Designing a minibinder for an Enterococcus fructose-subfamily PTS IIA component

The target is the IIA component of a fructose-subfamily phosphotransferase system (PTS) from Enterococcus, or possibly one domain of it.

Target sequence: MITEEYIFVDSLLKNKAEALSFLAKESKRQGDATNVSEVEAAFILREEQGSTGMMDGFAIPHAKSSVIRRPFISVIKLREAIDWDSLDGQKIHTIIAMFIPENEAGTTHLTILSQVARMLMKEEFKKAIQAATSKTAVLQAMNQYLEGN

The starting binder has 70 residues: ESLLEQAIREYKELTERVKEKNPEVAKIADDLLDDIKEEIEENGDDDKFDEKFVIKILFFVIDYMPEILN

In silico complex, binder last:
Amino acid sequence: MITEEYIFVDSLLKNKAEALSFLAKESKRQGDATNVSEVEAAFILREEQGSTGMMDGFAIPHAKSSVIRRPFISVIKLREAIDWDSLDGQKIHTIIAMFIPENEAGTTHLTILSQVARMLMKEEFKKAIQAATSKTAVLQAMNQYLEGN
Amino acid sequence: ESLLEQAIREYKELTERVKEKNPEVAKIADDLLDDIKEEIEENGDDDKFDEKFVIKILFFVIDYMPEILN
């Protein structure tokens, strides 16, 4: 569900649009999506239905599209926090992005969202991800709360 | 009749409607709600618990469920 190839630390992205564009480009560059513009549009469409900015500096953007080849999660830890219209007004320092193929069974989207929601309910996870400075440390924190890794 | 209580009620009602068409999705939704209720019970007396986050997650799922019914 997540690998170090989709974990980015110390990233300098200026705003939400740039972060979503980066995620879309990476999904194609790594061979998991077939069209950048379609993935980017799927992220934007979801954001327009309600901001994915959460609490404590986390955002959980997600894209459902027919051009996404498999379900997966990407994590970006930002060097400088950016605005994401979050629930508590805090800028976002950590992005947990979800990619969902449109032709997957209806359970895939809810399963992934449920796993991410459970992570964000745990203070020990939020502390571990905030303290992590390497892809390996981020992956270790994620693996404690994800099934199938 | 707090916003949290409303969100839980709507979540349960929608999960029951989904159950006949997609029992696997209903089980995932029920299990998530059980975990949320456990977190509320463990941390509800401690105002460090973030009710706004839980409400947002519940409504994310509520908004997603109609796609499954279609």

The site on the target includes a helical stretch from A105 to M121, the adjoining K122, loops at S51–M55 and L87–D88, strand residues H62 and K64, and nearby R46 and I60. All structures are computed, and each outcome comes from comparing predicted interfaces, with nothing measured. Changes are always to the binder.

1. Problem: What does Y64L, in helix 3, do? Solution: It is predicted to strengthen binding greatly. Tyrosine touches target H109 and hydrogen-bonds to the G106 backbone, while leucine keeps H109 and trades that bond for contact with target L110. A compact nonpolar side chain probably fits this spot better. This becomes the best design so far.

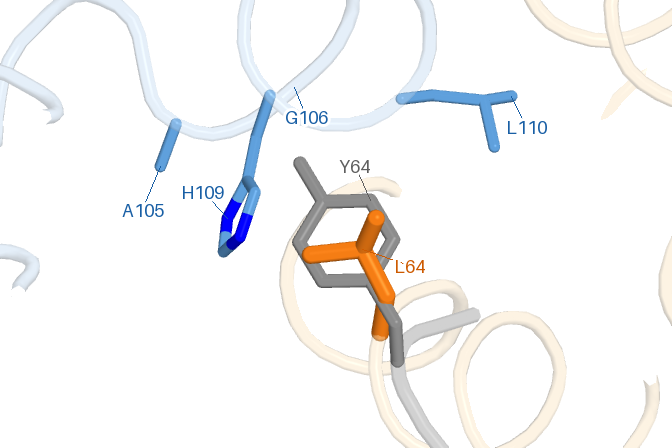
Y64L beside target G106, H109 and L110, with the old side chain gray, the new one orange and target residues blue. In every panel, a dashed line is a polar contact in that particular model; the text counts only contacts that most of the models share.

2. Problem: What follows from L32V in helix 2 with F53M, F60L and E67P in helix 3? Solution: Predicted binding weakens sharply, and the changes are dropped. The binder cannot be placed reliably, so its new contacts are unknown. Both phenylalanines had lain against target M54 and other nonpolar residues, and proline can disrupt a helix, but no single cause can be assigned.

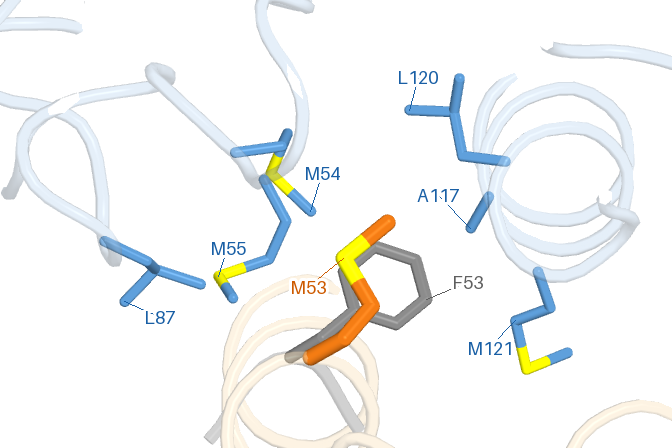
F53M near target M54, M55, L120 and M121.

3. Problem: How does the design fare with L32E, I36L, L64H and the loop change K48R? Solution: The set is predicted to weaken binding greatly and is discarded. Again no dependable arrangement emerges. Binder L32 had touched target S114 and R118, and binder L64 target H109 and L110, so polar replacements may spoil that packing.

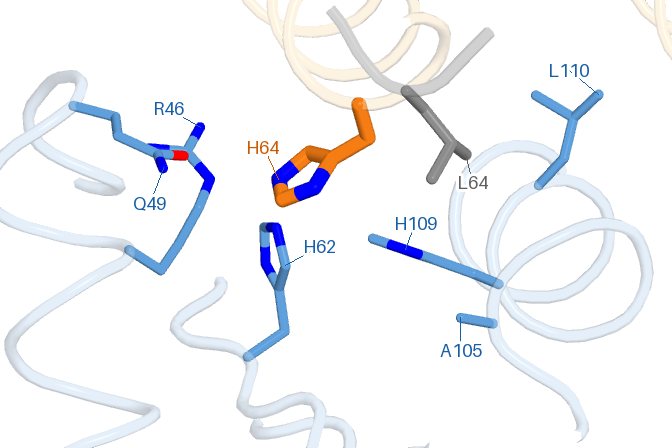
L64H with target R46, H62, H109 and L110.

4. Problem: What happens with I28Y in helix 2, D50V in the loop, and F53Y and K56L in helix 3? Solution: Much weaker binding is predicted, so none is kept. The binder shifts, and its Y28 hydrogen-bonds to target T111, but V50 loses target M55. Y53 retains only target M121 from the patch that phenylalanine covered, and L56 cannot make lysine's hydrogen bonds to the backbone of target S51 and G53. These losses plausibly outweigh the gains.

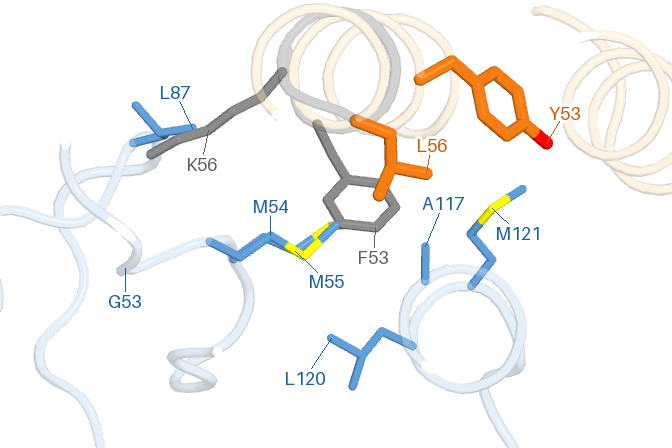
K56L and F53Y near target G53, M54, M55 and M121.

5. Problem: What is the effect of K52R, in helix 3? Solution: It is predicted to strengthen binding and joins Y64L in the best design so far. Lysine only grazes target L87, whereas arginine rests against it and hydrogen-bonds to its backbone. Since the charge is unchanged, arginine's reach and additional hydrogen-bond donors are the likely reason.

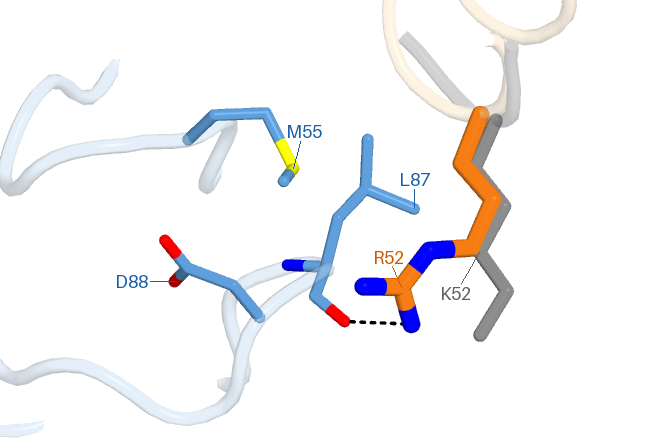
K52R beside target M55, L87 and D88.

6. Problem: What comes of D35N and E39D in helix 2 with E67Q and I68R in helix 3? Solution: Modelled binding is far weaker, and the set is dropped. D39 forms salt bridges with target R118 and K122, but neutral N35 and Q67 lose theirs to target R118 and K64 respectively. R68 also gives up isoleucine's contact with target G106. The lost charge pairs may contribute.

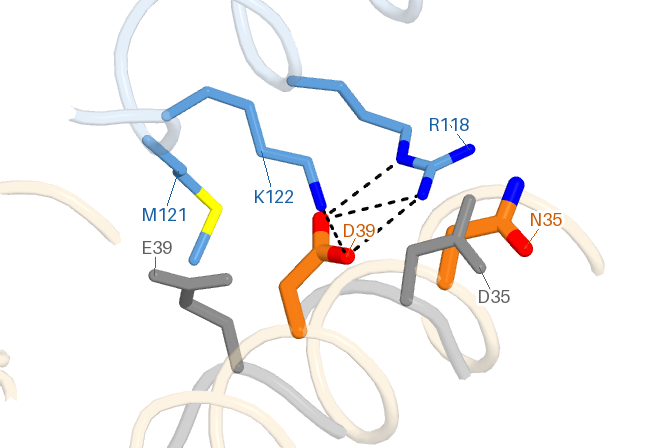
E39D and D35N with target R118, M121 and K122.

7. Problem: How do A29K and L32I in helix 2 combine with I57Y and L64D in helix 3? Solution: They are predicted to weaken binding markedly and are not kept. D64 pairs with target R46 and hydrogen-bonds to H62, but leaves L110. Y57 loses target M54, and binder R52 loses its backbone bond. New polar contacts may not repay the cost of stripping water from a charged group.

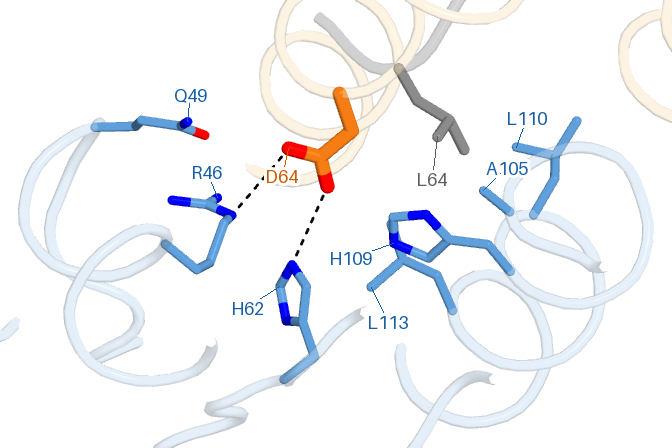
L64D among target R46, H62, H109 and L110.

8. Problem: What about I57F, F60T, L64E and E67V, all in helix 3? Solution: Predicted binding weakens greatly, leaving the best design so far in place. Binder F60 spans target R46, T52, M54, I60, H62 and L113, of which the small threonine reaches only L113. E64 exchanges target L110 for polar contacts with R46 and H62, and V67 cannot pair with target K64. Lost packing is probably part of the cost.

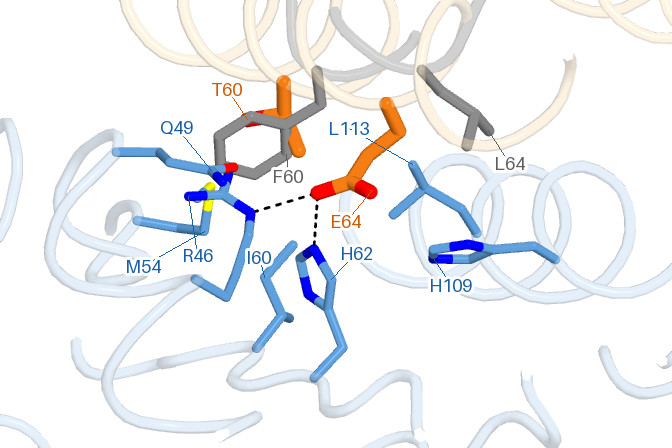
F60T and L64E near target R46, I60, H62 and L113.

9. Problem: What results from I28T, I36L, K56L and F60L? Solution: This design is expected to bind far more weakly and is set aside. T28 and L36 keep their partners, target L110 and M121. L56, however, loses the backbone hydrogen bonds, and L60 holds only target L113. That points toward the helix 3 changes, although neither is isolated.

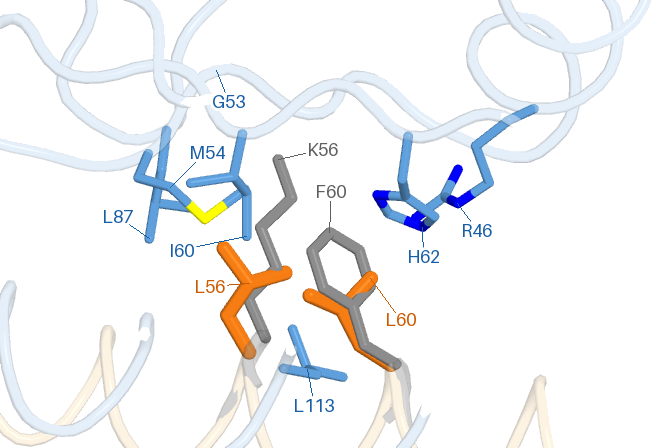
F60L and K56L with target G53, M54, I60 and L113.

10. Problem: What does the loop change D50F do? Solution: Predicted binding stays about the same, so D50 remains. Phenylalanine keeps the contact with target M55 and adds M121, while binder I57 loses target M54 and binder D35 no longer packs against target R118. The gains and losses may cancel.

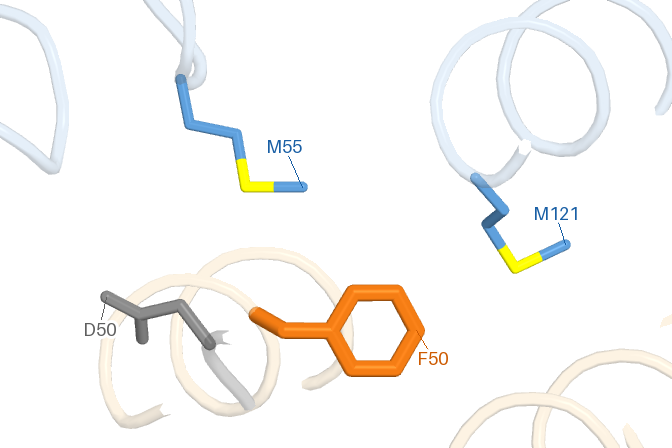
D50F beside target M55 and M121.

11. Problem: How does I28V, in helix 2, fare? Solution: It is predicted to weaken binding and is dropped. Both side chains touch target L110, but packing is lost elsewhere, between binder L32 and target R118 and between binder R52 and target L87. Isoleucine's extra carbon may help seat the binder as a whole.

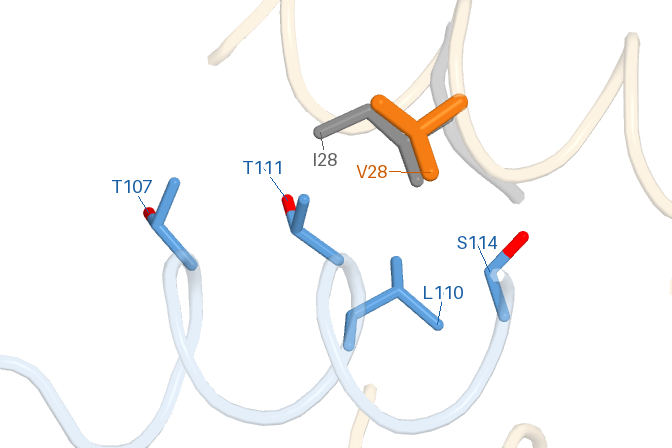
I28V near target T107, L110, T111 and S114.

12. Problem: What is the effect of K56D alone? Solution: Computed binding is much weaker, so lysine stays. Aspartate still touches target M54 and L87 but loses the hydrogen bonds to the S51 and G53 backbone. A short acid cannot donate to backbone carbonyls, and neither can the leucine of designs 4 and 9, suggesting that this target loop favors a long, positive donor.

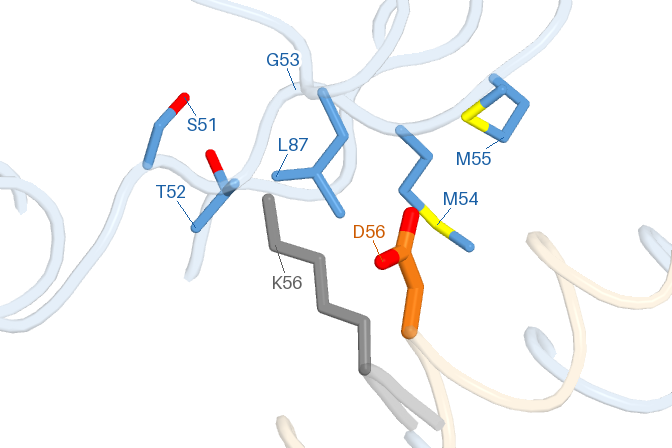
K56D with target S51, G53, M54 and L87.

13. Problem: What follows from I36V, I57L, F60Y and E67D? Solution: Together they are predicted to weaken binding, and none is carried forward. Y60 gains hydrogen bonds to target H62 and the I60 backbone, while V36 and D67 keep their partners. Yet Y60 loses target T52, and both Y60 and L57 lose target M54. Packing on that loop may matter more than the added bonds.

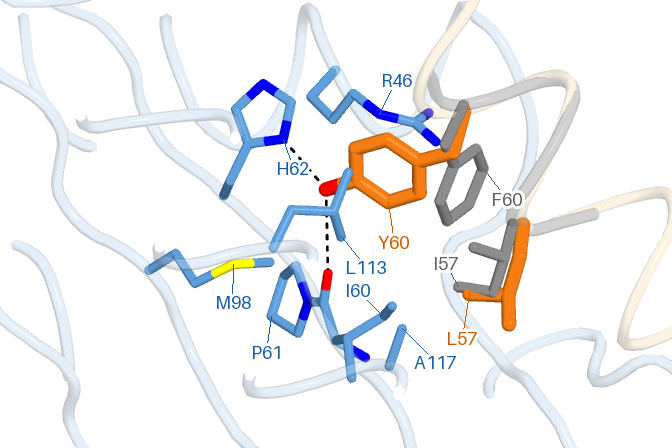
F60Y and I57L among target I60, H62, L113 and A117.

14. Problem: How does the design respond to E24Q and D35L in helix 2, plus R52Y and I68A? Solution: A large weakening of binding is predicted, and the set is discarded. Q24 still touches target T107, but L35 loses the salt bridge to target R118. Y52 gives up the bond to target L87, and A68 scarcely reaches target G106. Any of these losses could contribute.

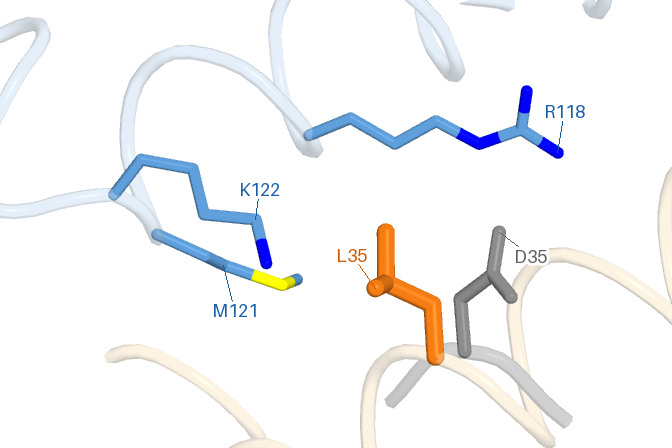
D35L beside target R118, M121 and K122.

15. Problem: What do L32E, R52M, F53N and V61I do together? Solution: They are predicted to weaken binding severely and are dropped. E32 gains polar bonds to target S114 and R118, and I61, in helix 3, adds target L113 to L110. But M52 loses target L87, and N53, despite bonding to the backbone of target M55, leaves L120 and M121. A small amide probably covers that nonpolar patch poorly.

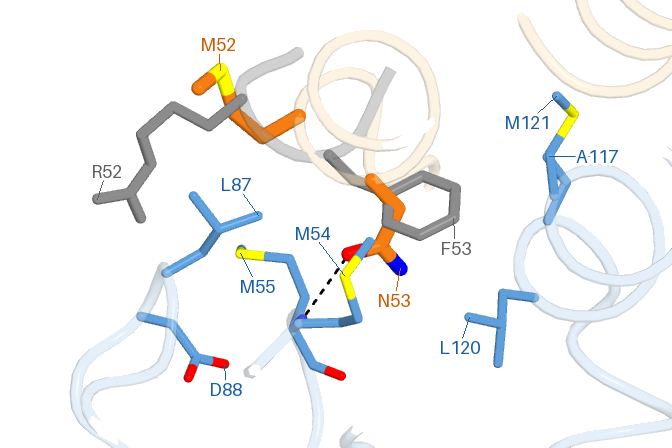
F53N and R52M near target M55, L87, L120 and M121.

16. Problem: What happens with V25S and I40V in helix 2 and V54A and M65L in helix 3? Solution: The set is predicted to strengthen binding, and all four enter the best design so far. S25 replaces valine's packing against target T107 with a hydrogen bond, and binder N22 gains one there too. V40 and A54 make no steady contact, and L65 just brushes target L110. Binder F49 gains target M121, and binder F53 gains target A117. The new bonds or subtle repacking may help, but no change earns the credit alone.

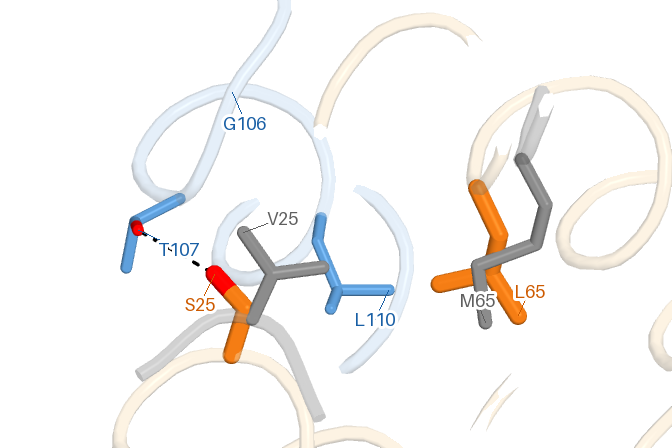
V25S and M65L with target G106, T107 and L110.

17. Problem: What comes of the loop change N22A with I28L, R52K and I57M? Solution: Predicted binding weakens, so these are not kept. L28 still touches target L110, and M57 adds target L113. However, A22 and K52 lose the hydrogen bonds to target T107 and L87, and binder E39 loses its salt bridge to target K122. Reversing the change from design 5 likely explains part of the result.

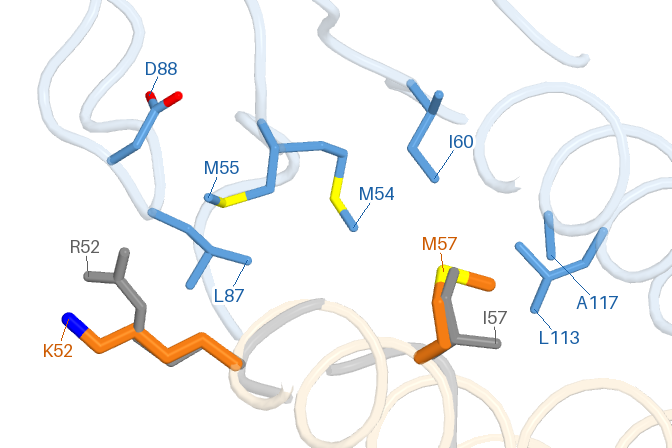
I57M and R52K near target M54, L87, L113 and A117.

18. Problem: What does D30A, in helix 2, do? Solution: Predicted binding is essentially unchanged, and D30 stays. Neither side chain makes steady contact with the target, which probably explains the tolerance.

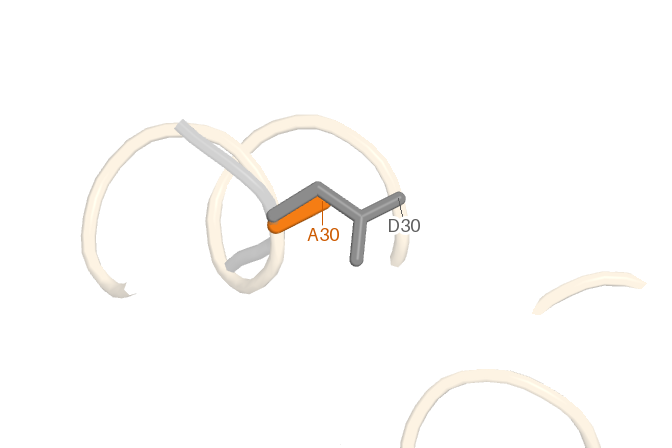
D30A, with no target residue close enough to be drawn.

The best overall is design 16, which carries V25S, I40V, K52R, V54A, Y64L and M65L. Its interface is modelled with confidence, and it is predicted to bind far more strongly than the start.

Final sequence: ESLLEQAIREYKELTERVKEKNPESAKIADDLLDDIKEEVEENGDDDKFDERFAIKILFFVIDLLPEILN

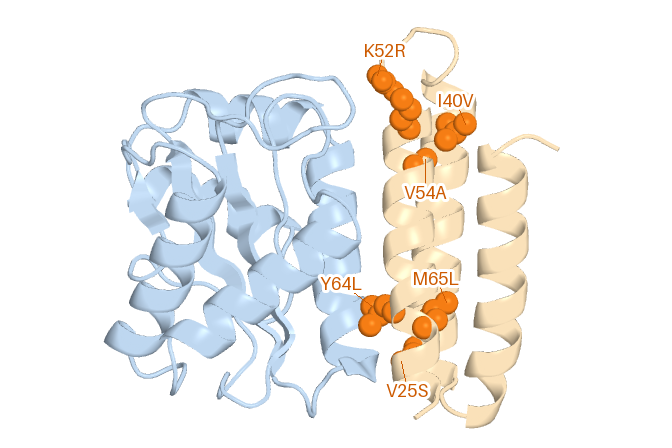
The final complex, with the target pale blue, the binder pale orange and side chains that differ from the start as orange spheres.

The predictions favor a nonpolar face on binder helix 3: F53 against target M54, M55, A117, L120 and M121, and F60 against target R46, T52, M54, I60 and L113, supported by binder I57 and V61. Single changes give the clearest evidence. They favor leucine over tyrosine at 64 beside target H109 and L110, arginine at 52 and lysine at 56 to bond with the target's loop backbones, and isoleucine over valine at 28 beside target L110.

Around that face, and less certainly, the predictions favor small hydrogen-bonding side chains at 22 and 25 for target T107, and acids at 35, 39 and 67 for target R118, K122 and K64. They argue against aspartate at 56. From combined changes only, they also argue against replacing the phenylalanines at 53 and 60, placing an acid at 64, or giving up nonpolar packing to gain a polar bond.